# Designing a minibinder for a Hyphomicrobium copper-binding protein

Target, a plastocyanin/azurin family copper-binding protein from Hyphomicrobium, or possibly one domain of it: MPKIKLSVVLVGLLQFALTAPTSAGEIARVTINQLAFSPSDIEAKVGDTVEWINGDFIDHTATAKTGEWDVTIVAGHSAQLRLTRAGSFSYFCRVHPNMTGTINVVAN

Starting binder, 69 residues long: EEYREIVKFREGEASKFINALYDYLRERSSEVRAEMRGNVLIYYFRDRRFIFEYSKDEDGIETIKIIIQ

Computed backbone of the complex, before any changes:
């Protein structure tokens, strides 16, 4: 009896700790149509995910100007990036450098 | 004089061809302007225009009509 209670409590504590709700990040969506990111400027929080959805028939990238990330978005598909650092990040398409956007990431 | 060609691709391959062409042009000029309207992409390279009209059929076969002016 005491040993079973202790084991159940330990499993319950681990289950609670491993399954306790953490603040799930949100998904911020940016579409790509006709050589443009829309919206071009977004705000997000650390832990959020940005999803680019490419509606063009050519591949694009979302490449941070300062080099933190470089995401390829294949024609007709989407791609995601988890945001791990606060800051203001300007980005562009390497193939079409006049395609630009900004992600402002705030701390939680 | 203009050059005209129609090329067919398996699904996903037309974009690779166009991106490779863009890279080739960019290696030879610091300026390759781009415009897109619907299914038509235009690259401006020096005094020429490279025009790509895109379509895809229900089997996923992609067609590019290429016009260079």
């Amino acid at each position: 009896m005491p040993k079973i209670k202790l084991s159940v409590v330990l499993v319950g504590l681990l289950q609670f700790a491993l399954t306790a709700p953490t603040s799930a990040g949100e998904i911020a969506r940016v579409t790509i149509n006709q050589l443009a990111f829309s919206p071009s400027d977004i705000e997000a929080k650390v832990g959020d995910t940005v999803e680019w959805i490419n509606g063009d028939f050519i591949d694009h990238t979302a490449t941070a100007k300062t080099g933190e990330w470089d995401v390829t978005i294949v024609a007709g598909h989407s791609a995601q990036l988890r945001l791990t650092r606060a800051g203001s990040f300007s980005y562009f398409c390497r193939v079409h450098p006049n395609m630009t956007g900004t992600i402002n990431v705030v701390a939680n | 004089e203009e050059y005209r060609e129609i090329v067919k691709f398996r699904e996903g391959e037309a974009s690779k061809f166009i991106n490779a062409l863009y890279d080739y042009l960019r290696e030879r000029s610091s300026e390759v302007r781009a415009e897109m309207r619907g299914n038509v992409l235009i690259y401006y390279f020096r005094d020429r225009r490279f025009i790509f009209e895109y379509s895809k059929d229900e089997d996923g076969i992609e067609t590019i009509k290429i016009i260079i002016q």

The site lies in the target's loops and comprises Gln34 and Leu35, the stretch Asp56, Phe57, Ile58 and Asp59, and the stretch Arg94, Val95, His96 and Pro97. The binder faces it with helix 1 and strands 2, 3 and 4. All structures and outcomes here come from computation, not from measurement.

Each candidate is made from the best design so far, called the baseline, and is compared with it. Mutations always refer to binder residues.

## Candidate 1: Arg37→Lys

With Arg37→Lys introduced, predicted affinity for the target holds steady. Arginine at this position on strand 2 only grazes the target's Gln34, and lysine does the same. The exchange preserves a long, positively charged side chain at the margin of the interface, which probably explains its lack of effect. The baseline keeps Arg37.

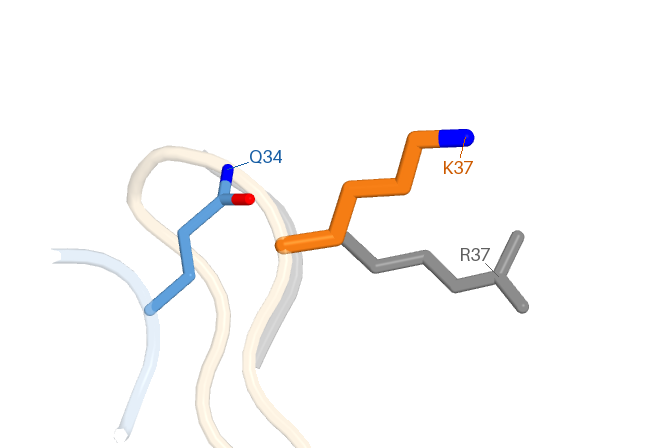
Arg37→Lys beside the target's Gln34, with the old side chain in gray, the new one in orange and the target in blue. Only one of the repeated predictions is pictured each time, with dashes for its possible hydrogen bonds; some don't hold up in repeat predictions, and the text doesn't count them.

## Candidate 2: Ser29→Asp + Ala34→Pro

Ser29→Asp + Ala34→Pro appears to improve predicted binding. Position 29, in a loop, has no lasting contact with the target in either form. On strand 2, alanine skims the target's Leu35 and His96, whereas the proline ring packs against Leu35.

The hydrogen bonds also rearrange. The binder's Ser15 and Asn19 gain bonds to the backbone of the target's Asp59. Its Tyr22 gives up a bond to the backbone of the target's Val95 and now packs against the target's His96, which loses its bond to the binder's Tyr43. Either mutation could be responsible for the gain, and both enter the baseline.

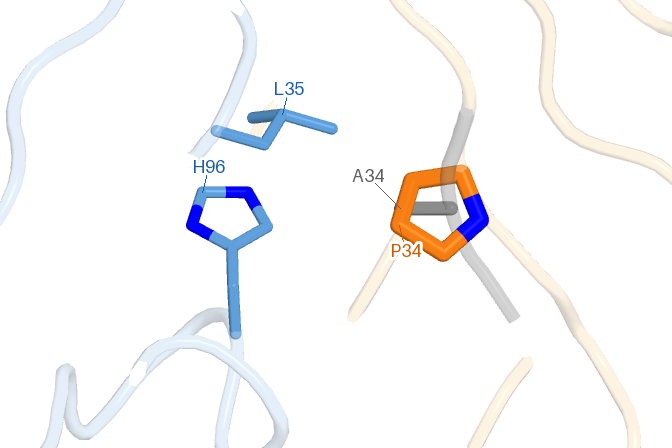
Ala34→Pro with the target's Leu35 and His96.

## Candidate 3: Tyr22→Ser + Leu41→Met

Tyr22→Ser + Leu41→Met yields a much looser binder in the prediction. On helix 1, the tyrosine ring lies against the target's Val95 and His96, which the short serine scarcely reaches. On strand 3, leucine contacts the target's Phe57 and Ile58, but methionine retains only Ile58. The binder's Arg26 gains a hydrogen bond to the backbone of the target's Val95, apparently too little to offset the lost packing. Neither mutation is kept.

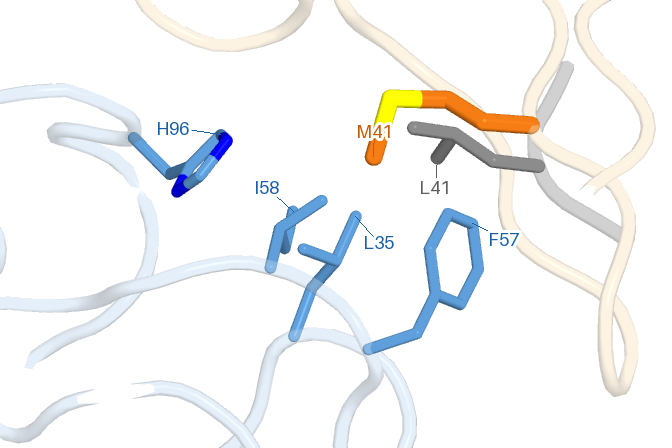
Leu41→Met with the target's Leu35, Phe57, Ile58 and His96.

## Candidate 4: Ile18→Ala + Asn19→Gln

The pair Ile18→Ala + Asn19→Gln falls far below the baseline in predicted binding. Isoleucine on helix 1 packs against the target's Phe57 and Ile58, while alanine leaves only a faint contact with Ile58. Glutamine preserves both roles of asparagine, bonding to the backbone of the target's Asp59 and resting against its Val95.

Elsewhere, the binder's Arg26 bonds to the backbone of the target's Val95, and the binder's Pro34 meets the target's His96. The missing hydrophobic bulk at position 18 is the likelier cause of the loss, although the mutations are not separated. The baseline stands.

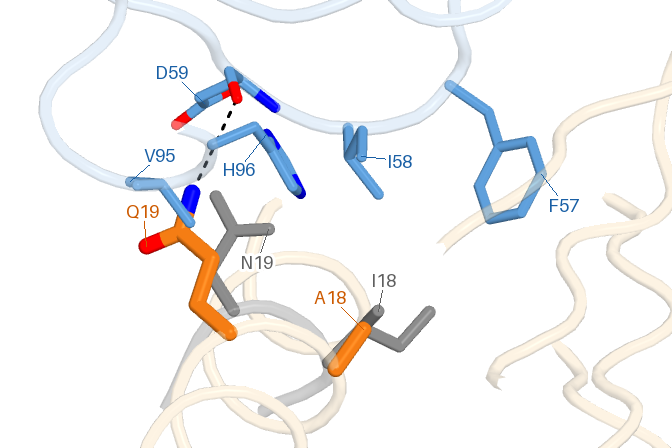
Ile18→Ala + Asn19→Gln with the target's Phe57, Ile58, Asp59, Val95 and His96.

## Candidate 5: Asp23→Leu

For the Asp23→Leu variant, binding is predicted to improve. Aspartate on helix 1 makes little contact with the target's Val95, and a carboxylate is a poor partner for that nonpolar side chain. Leucine packs against it, plausibly shielding more hydrophobic surface from water. The binder's Arg26 also gains a hydrogen bond to the Val95 backbone, and its Pro34 packs against the target's His96. Leu23 joins the baseline.

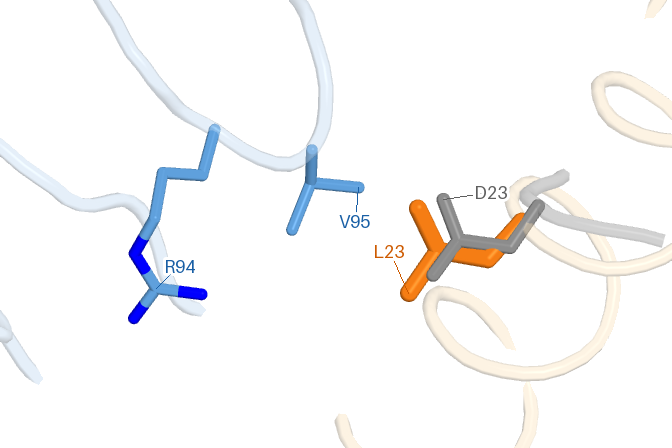
Asp23→Leu with the target's Arg94 and Val95.

## Candidate 6: Leu23→Tyr + Arg37→Leu

The Leu23→Tyr + Arg37→Leu variant is expected to bind far less strongly. Tyrosine still packs against the target's Val95, and leucine at position 37 brushes the target's Gln34 just as arginine does, so the contacts do not explain the drop. The larger ring may fit less well, or a nonpolar residue may be unsuited to the margin. Both mutations are discarded.

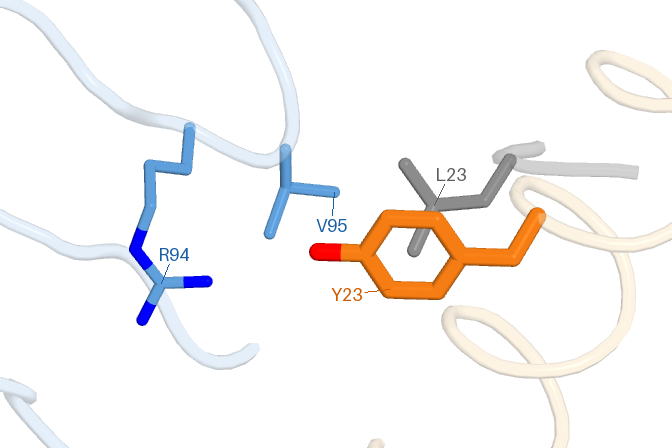
Leu23→Tyr with the target's Arg94 and Val95.

## Candidate 7: Glu5→Arg + Ser30→Pro

With Glu5→Arg + Ser30→Pro in place, computed affinity rises. Neither position 5, on strand 1, nor position 30, in a loop, has a persistent contact with the target before or after. Any explanation is therefore indirect: proline restricts the backbone and may steady the loop, while the charge reversal may alter the binder's electrostatics. The two mutations are carried forward together.

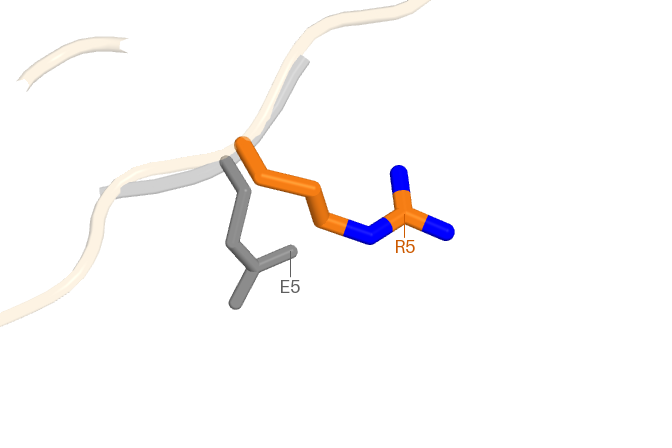
Glu5→Arg, with no target residue near enough to be drawn.

## Candidate 8: Pro34→Ser + Tyr54→Phe

Pro34→Ser + Tyr54→Phe appears to impair binding in the model. Proline packs against the target's Leu35 and His96, but the small, polar serine hardly meets either. On strand 4, phenylalanine maintains the contact that tyrosine makes with the target's Phe57, despite lacking the hydroxyl. The contacts point toward position 34, though this pair alone cannot settle the matter. The baseline is unchanged.

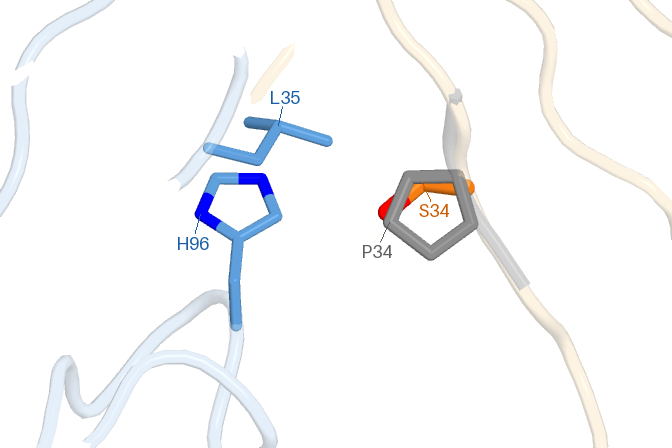
Pro34→Ser with the target's Leu35 and His96.

## Candidate 9: Ile18→Phe

Ile18→Phe yields a binder predicted to be much looser. Phenylalanine still contacts the target's Phe57 and Ile58, but other parts of helix 1 let go. The binder's Ser15 stops packing against the target's Ile58, its Asn19 loses the bond to the Asp59 backbone, and its Leu23 parts from Val95.

The ring may be too bulky for the helix to sit closely against the target. Together with the alanine in candidate 4, this suggests that position 18 needs a side chain of intermediate size. Ile18 stays.

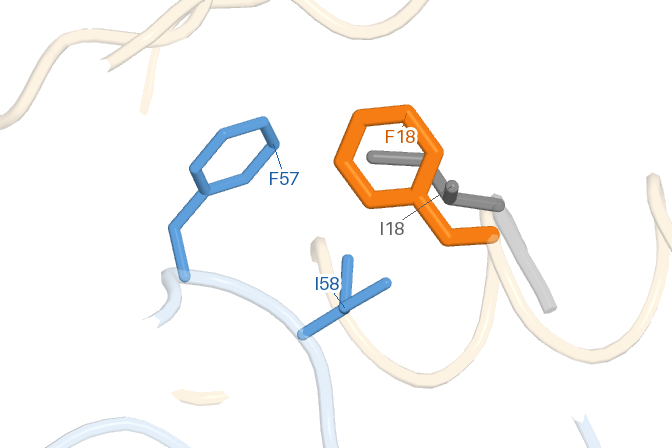
Ile18→Phe with the target's Phe57 and Ile58.

## Candidate 10: Met36→Ser

Set against the baseline, Met36→Ser is computed to perform far worse. From strand 2, the long, flexible methionine spans the target's Gln34, Leu35, Asp56, Phe57 and Ile58. Serine retains Gln34 and Leu35 but cannot reach the loop carrying the others. As the only mutation here, it accounts for the loss, probably by leaving a gap beside the hydrophobic Phe57 and Ile58. Met36 is retained.

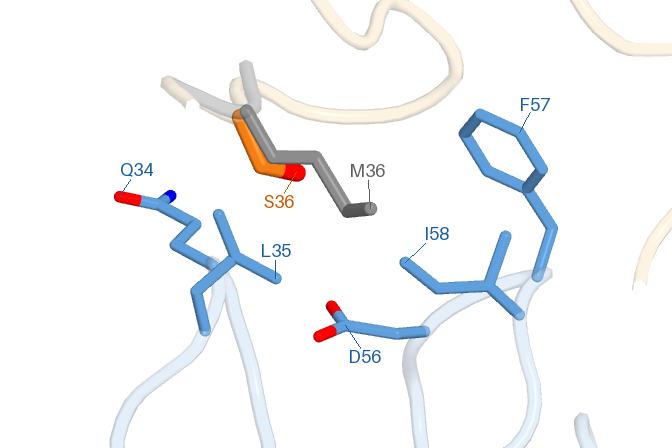
Met36→Ser with the target's Gln34, Leu35, Asp56, Phe57 and Ile58.

## Candidate 11: Arg37→Thr + Tyr54→Arg

For the Arg37→Thr + Tyr54→Arg variant, modelled binding remains about the same. Threonine, like arginine, only grazes the target's Gln34. At position 54, arginine takes over the packing against the target's Phe57, a role that its long chain and flat guanidinium group can plausibly fill. An aromatic ring thus seems dispensable there, at least in this pairing. With no gain, neither mutation is adopted.

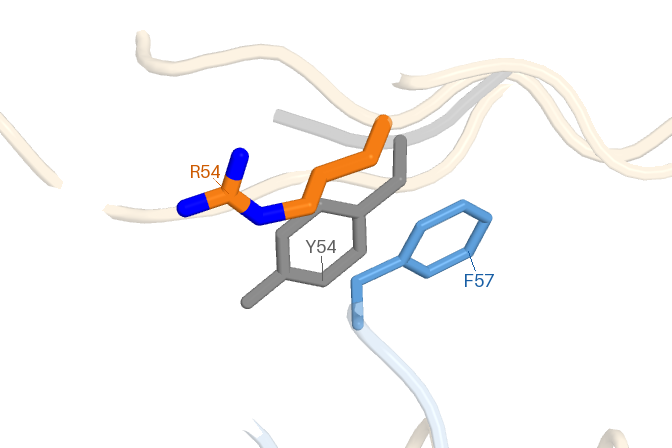
Tyr54→Arg with the target's Phe57.

## Candidate 12: Asn19→Leu + Tyr22→Met

The Asn19→Leu + Tyr22→Met variant is predicted to bind much less strongly. Leucine keeps the contact with the target's Val95, but its side chain cannot form asparagine's hydrogen bond to the Asp59 backbone. The binder's Ser15 loses its bond to that backbone too.

Methionine preserves tyrosine's packing against the target's Val95 and His96, and the binder's Tyr43 regains its bond to His96. The lost bonds at Asp59 offer the clearest explanation, although removing the ring may contribute. The baseline stands.

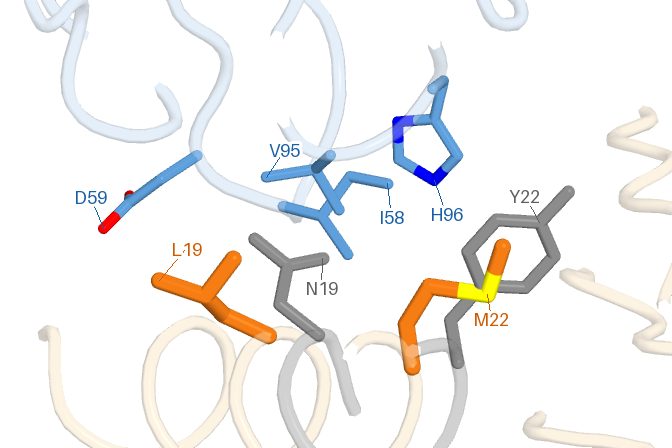
Asn19→Leu + Tyr22→Met with the target's Ile58, Asp59, Val95 and His96.

## Candidate 13: Pro34→Ser

With Pro34→Ser introduced alone, predicted affinity falls. Proline's packing against the target's Leu35 and His96 again dwindles to a light touch. Serine is therefore sufficient to cause a decline like that in candidate 8, without any change at the binder's Tyr54. The baseline keeps proline.

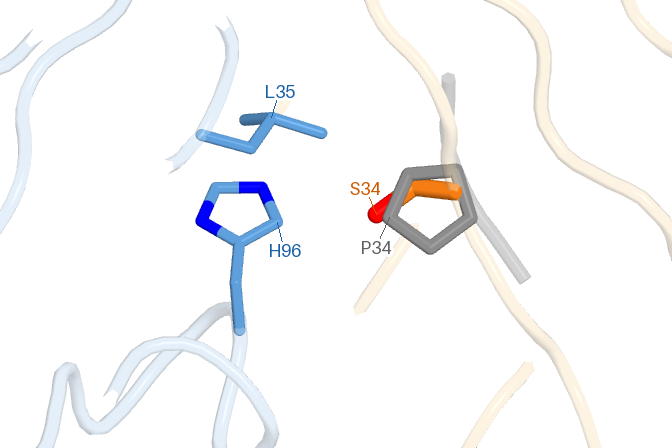
Pro34→Ser as a single mutation, with the target's Leu35 and His96.

## Candidate 14: Pro34→Ala

Pro34→Ala appears to have little effect on predicted binding. Like serine, alanine only skims the target's Leu35 and His96, so lost packing alone cannot explain serine's penalty. A better inference is that this spot accepts a small nonpolar side chain but disfavors a hydroxyl beside the target's leucine. The result also cautions against crediting proline with the gain in candidate 2. Pro34 remains in the baseline.

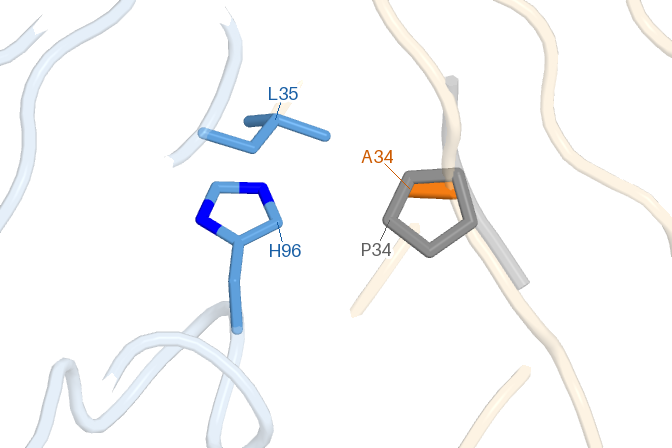
Pro34→Ala with the target's Leu35 and His96.

## Candidate 15: Arg26→Asn + Leu41→Ile

Arg26→Asn + Leu41→Ile gives a looser binder in the model. Arginine reaches from helix 1 to hydrogen-bond with the backbone of the target's Arg94 and Val95, and it packs against Pro97. The shorter asparagine sustains none of these contacts. Isoleucine, which branches closer to the backbone than leucine, keeps the target's Phe57 but trades Ile58 for Leu35. Either change could cause the decline, and neither is kept.

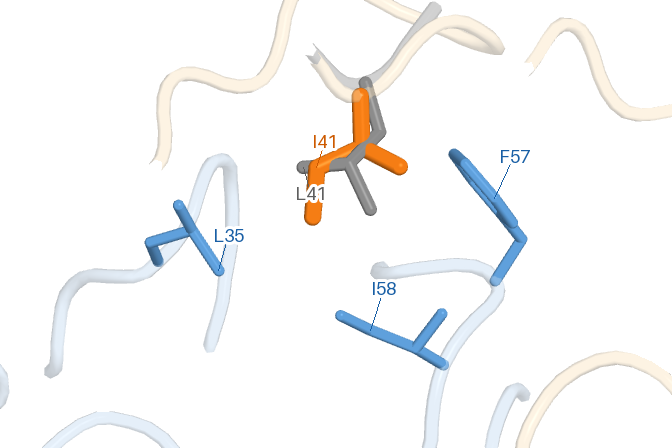
Leu41→Ile with the target's Leu35, Phe57 and Ile58.

## Candidate 16: Asn19→Lys

Asn19→Lys trails the baseline by a wide margin in predicted binding. A positive charge near the target's Asp59 might seem attractive, yet lysine keeps only the packing against Val95 and loses the bond to the Asp59 backbone. The binder's Ser15 also loses its bond to that backbone, and its Leu23 separates from the target's Val95.

This single mutation supports the reading of candidate 12: the asparagine amide probably helps seat the helix through a precisely placed hydrogen bond. Asn19 stays.

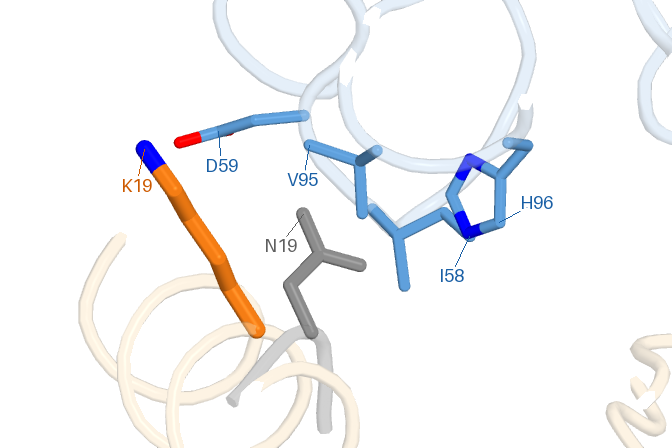
Asn19→Lys with the target's Ile58, Asp59, Val95 and His96.

## Candidate 17: Ala20→Ser

For the Ala20→Ser variant, binding is expected to persist essentially unchanged. Although position 20 lies on helix 1 next to the binder's Asn19, neither alanine nor serine holds a contact with the target. Successive helical residues point in different directions, so a small change here can plausibly leave the binding face undisturbed. The baseline keeps alanine.

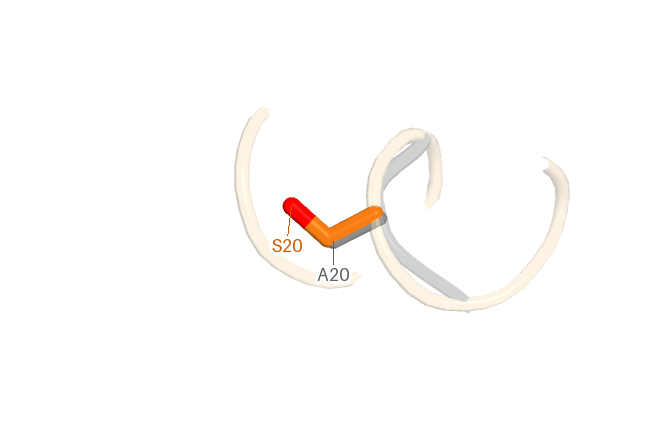
Ala20→Ser, with no target residue close enough to appear.

## Candidate 18: Met36→Leu + Phe52→Tyr

The Met36→Leu + Phe52→Tyr variant is computed to bind less strongly. Leucine reaches the same target residues as methionine: Gln34, Leu35, Asp56, Phe57 and Ile58. On strand 4, tyrosine grazes the target's Phe57 just as phenylalanine does. The contacts thus leave the decline unexplained, though the branched leucine may fit less snugly or the added hydroxyl may be poorly accommodated. Neither mutation is adopted.

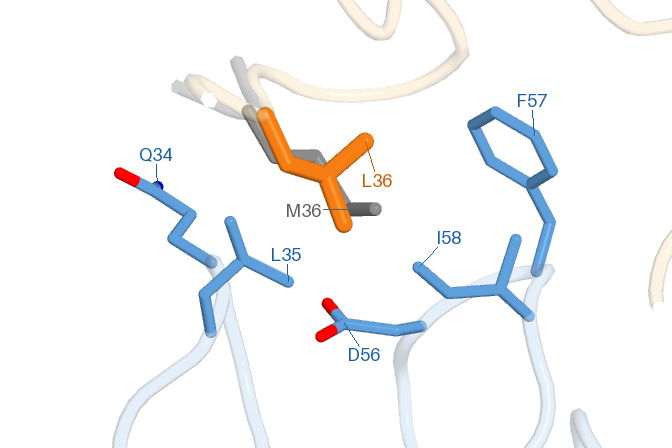
Met36→Leu with the target's Gln34, Leu35, Asp56, Phe57 and Ile58.

## The final design

The best design overall is candidate 7, which carries Glu5→Arg + Asp23→Leu + Ser29→Asp + Ser30→Pro + Ala34→Pro. Its predicted binding is far better than that of the starting binder, and its interface is modelled with confidence.

Final sequence: EEYRRIVKFREGEASKFINALYLYLRERDPEVRPEMRGNVLIYYFRDRRFIFEYSKDEDGIETIKIIIQ

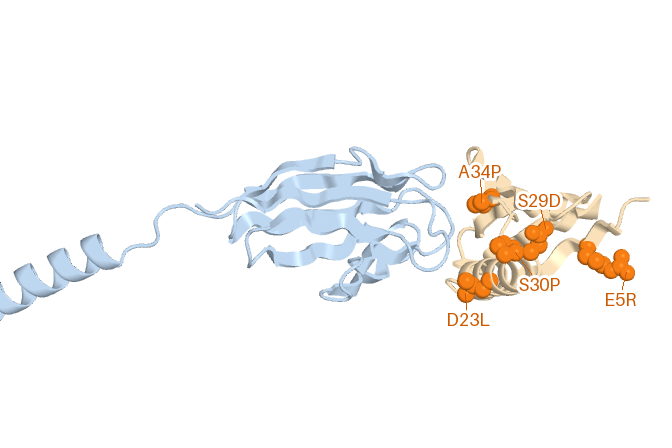
The whole final complex, with the target in pale blue, the binder in pale orange and the side chains that differ from the start as orange spheres.

## What this target wants from a binder

The predictions favor well-fitted hydrophobic side chains around the target's Phe57 and Ile58. The binder supplies these with a medium-sized isoleucine at position 18, a long methionine at 36 and a leucine at 41. Its position 54 also meets Phe57, but appears to accept arginine as well as tyrosine.

Around the target's Val95 and His96, the favored binder residues are Tyr22 and Leu23, with leucine outperforming aspartate at 23. Binder position 34 suits proline or alanine beside the target's Leu35.

Hydrogen bonds to the target's backbone flank this packing. The binder's Ser15 and Asn19 engage Asp59, while its long Arg26 reaches Arg94 and Val95. The evidence for Tyr22, Arg26 and Leu41 comes from paired mutations, so their individual importance is less certain.

The predictions most clearly disfavor phenylalanine at binder position 18, lysine at 19, and serine at 34 or 36. Pairs that shrink position 18 or 22, or put tyrosine at 23, also fare badly. By contrast, position 20 tolerates serine and position 37 accepts polar alternatives. Arg5, Asp29 and Pro30 are worth retaining because they belong to favorable pairs, although none has a lasting contact with the target.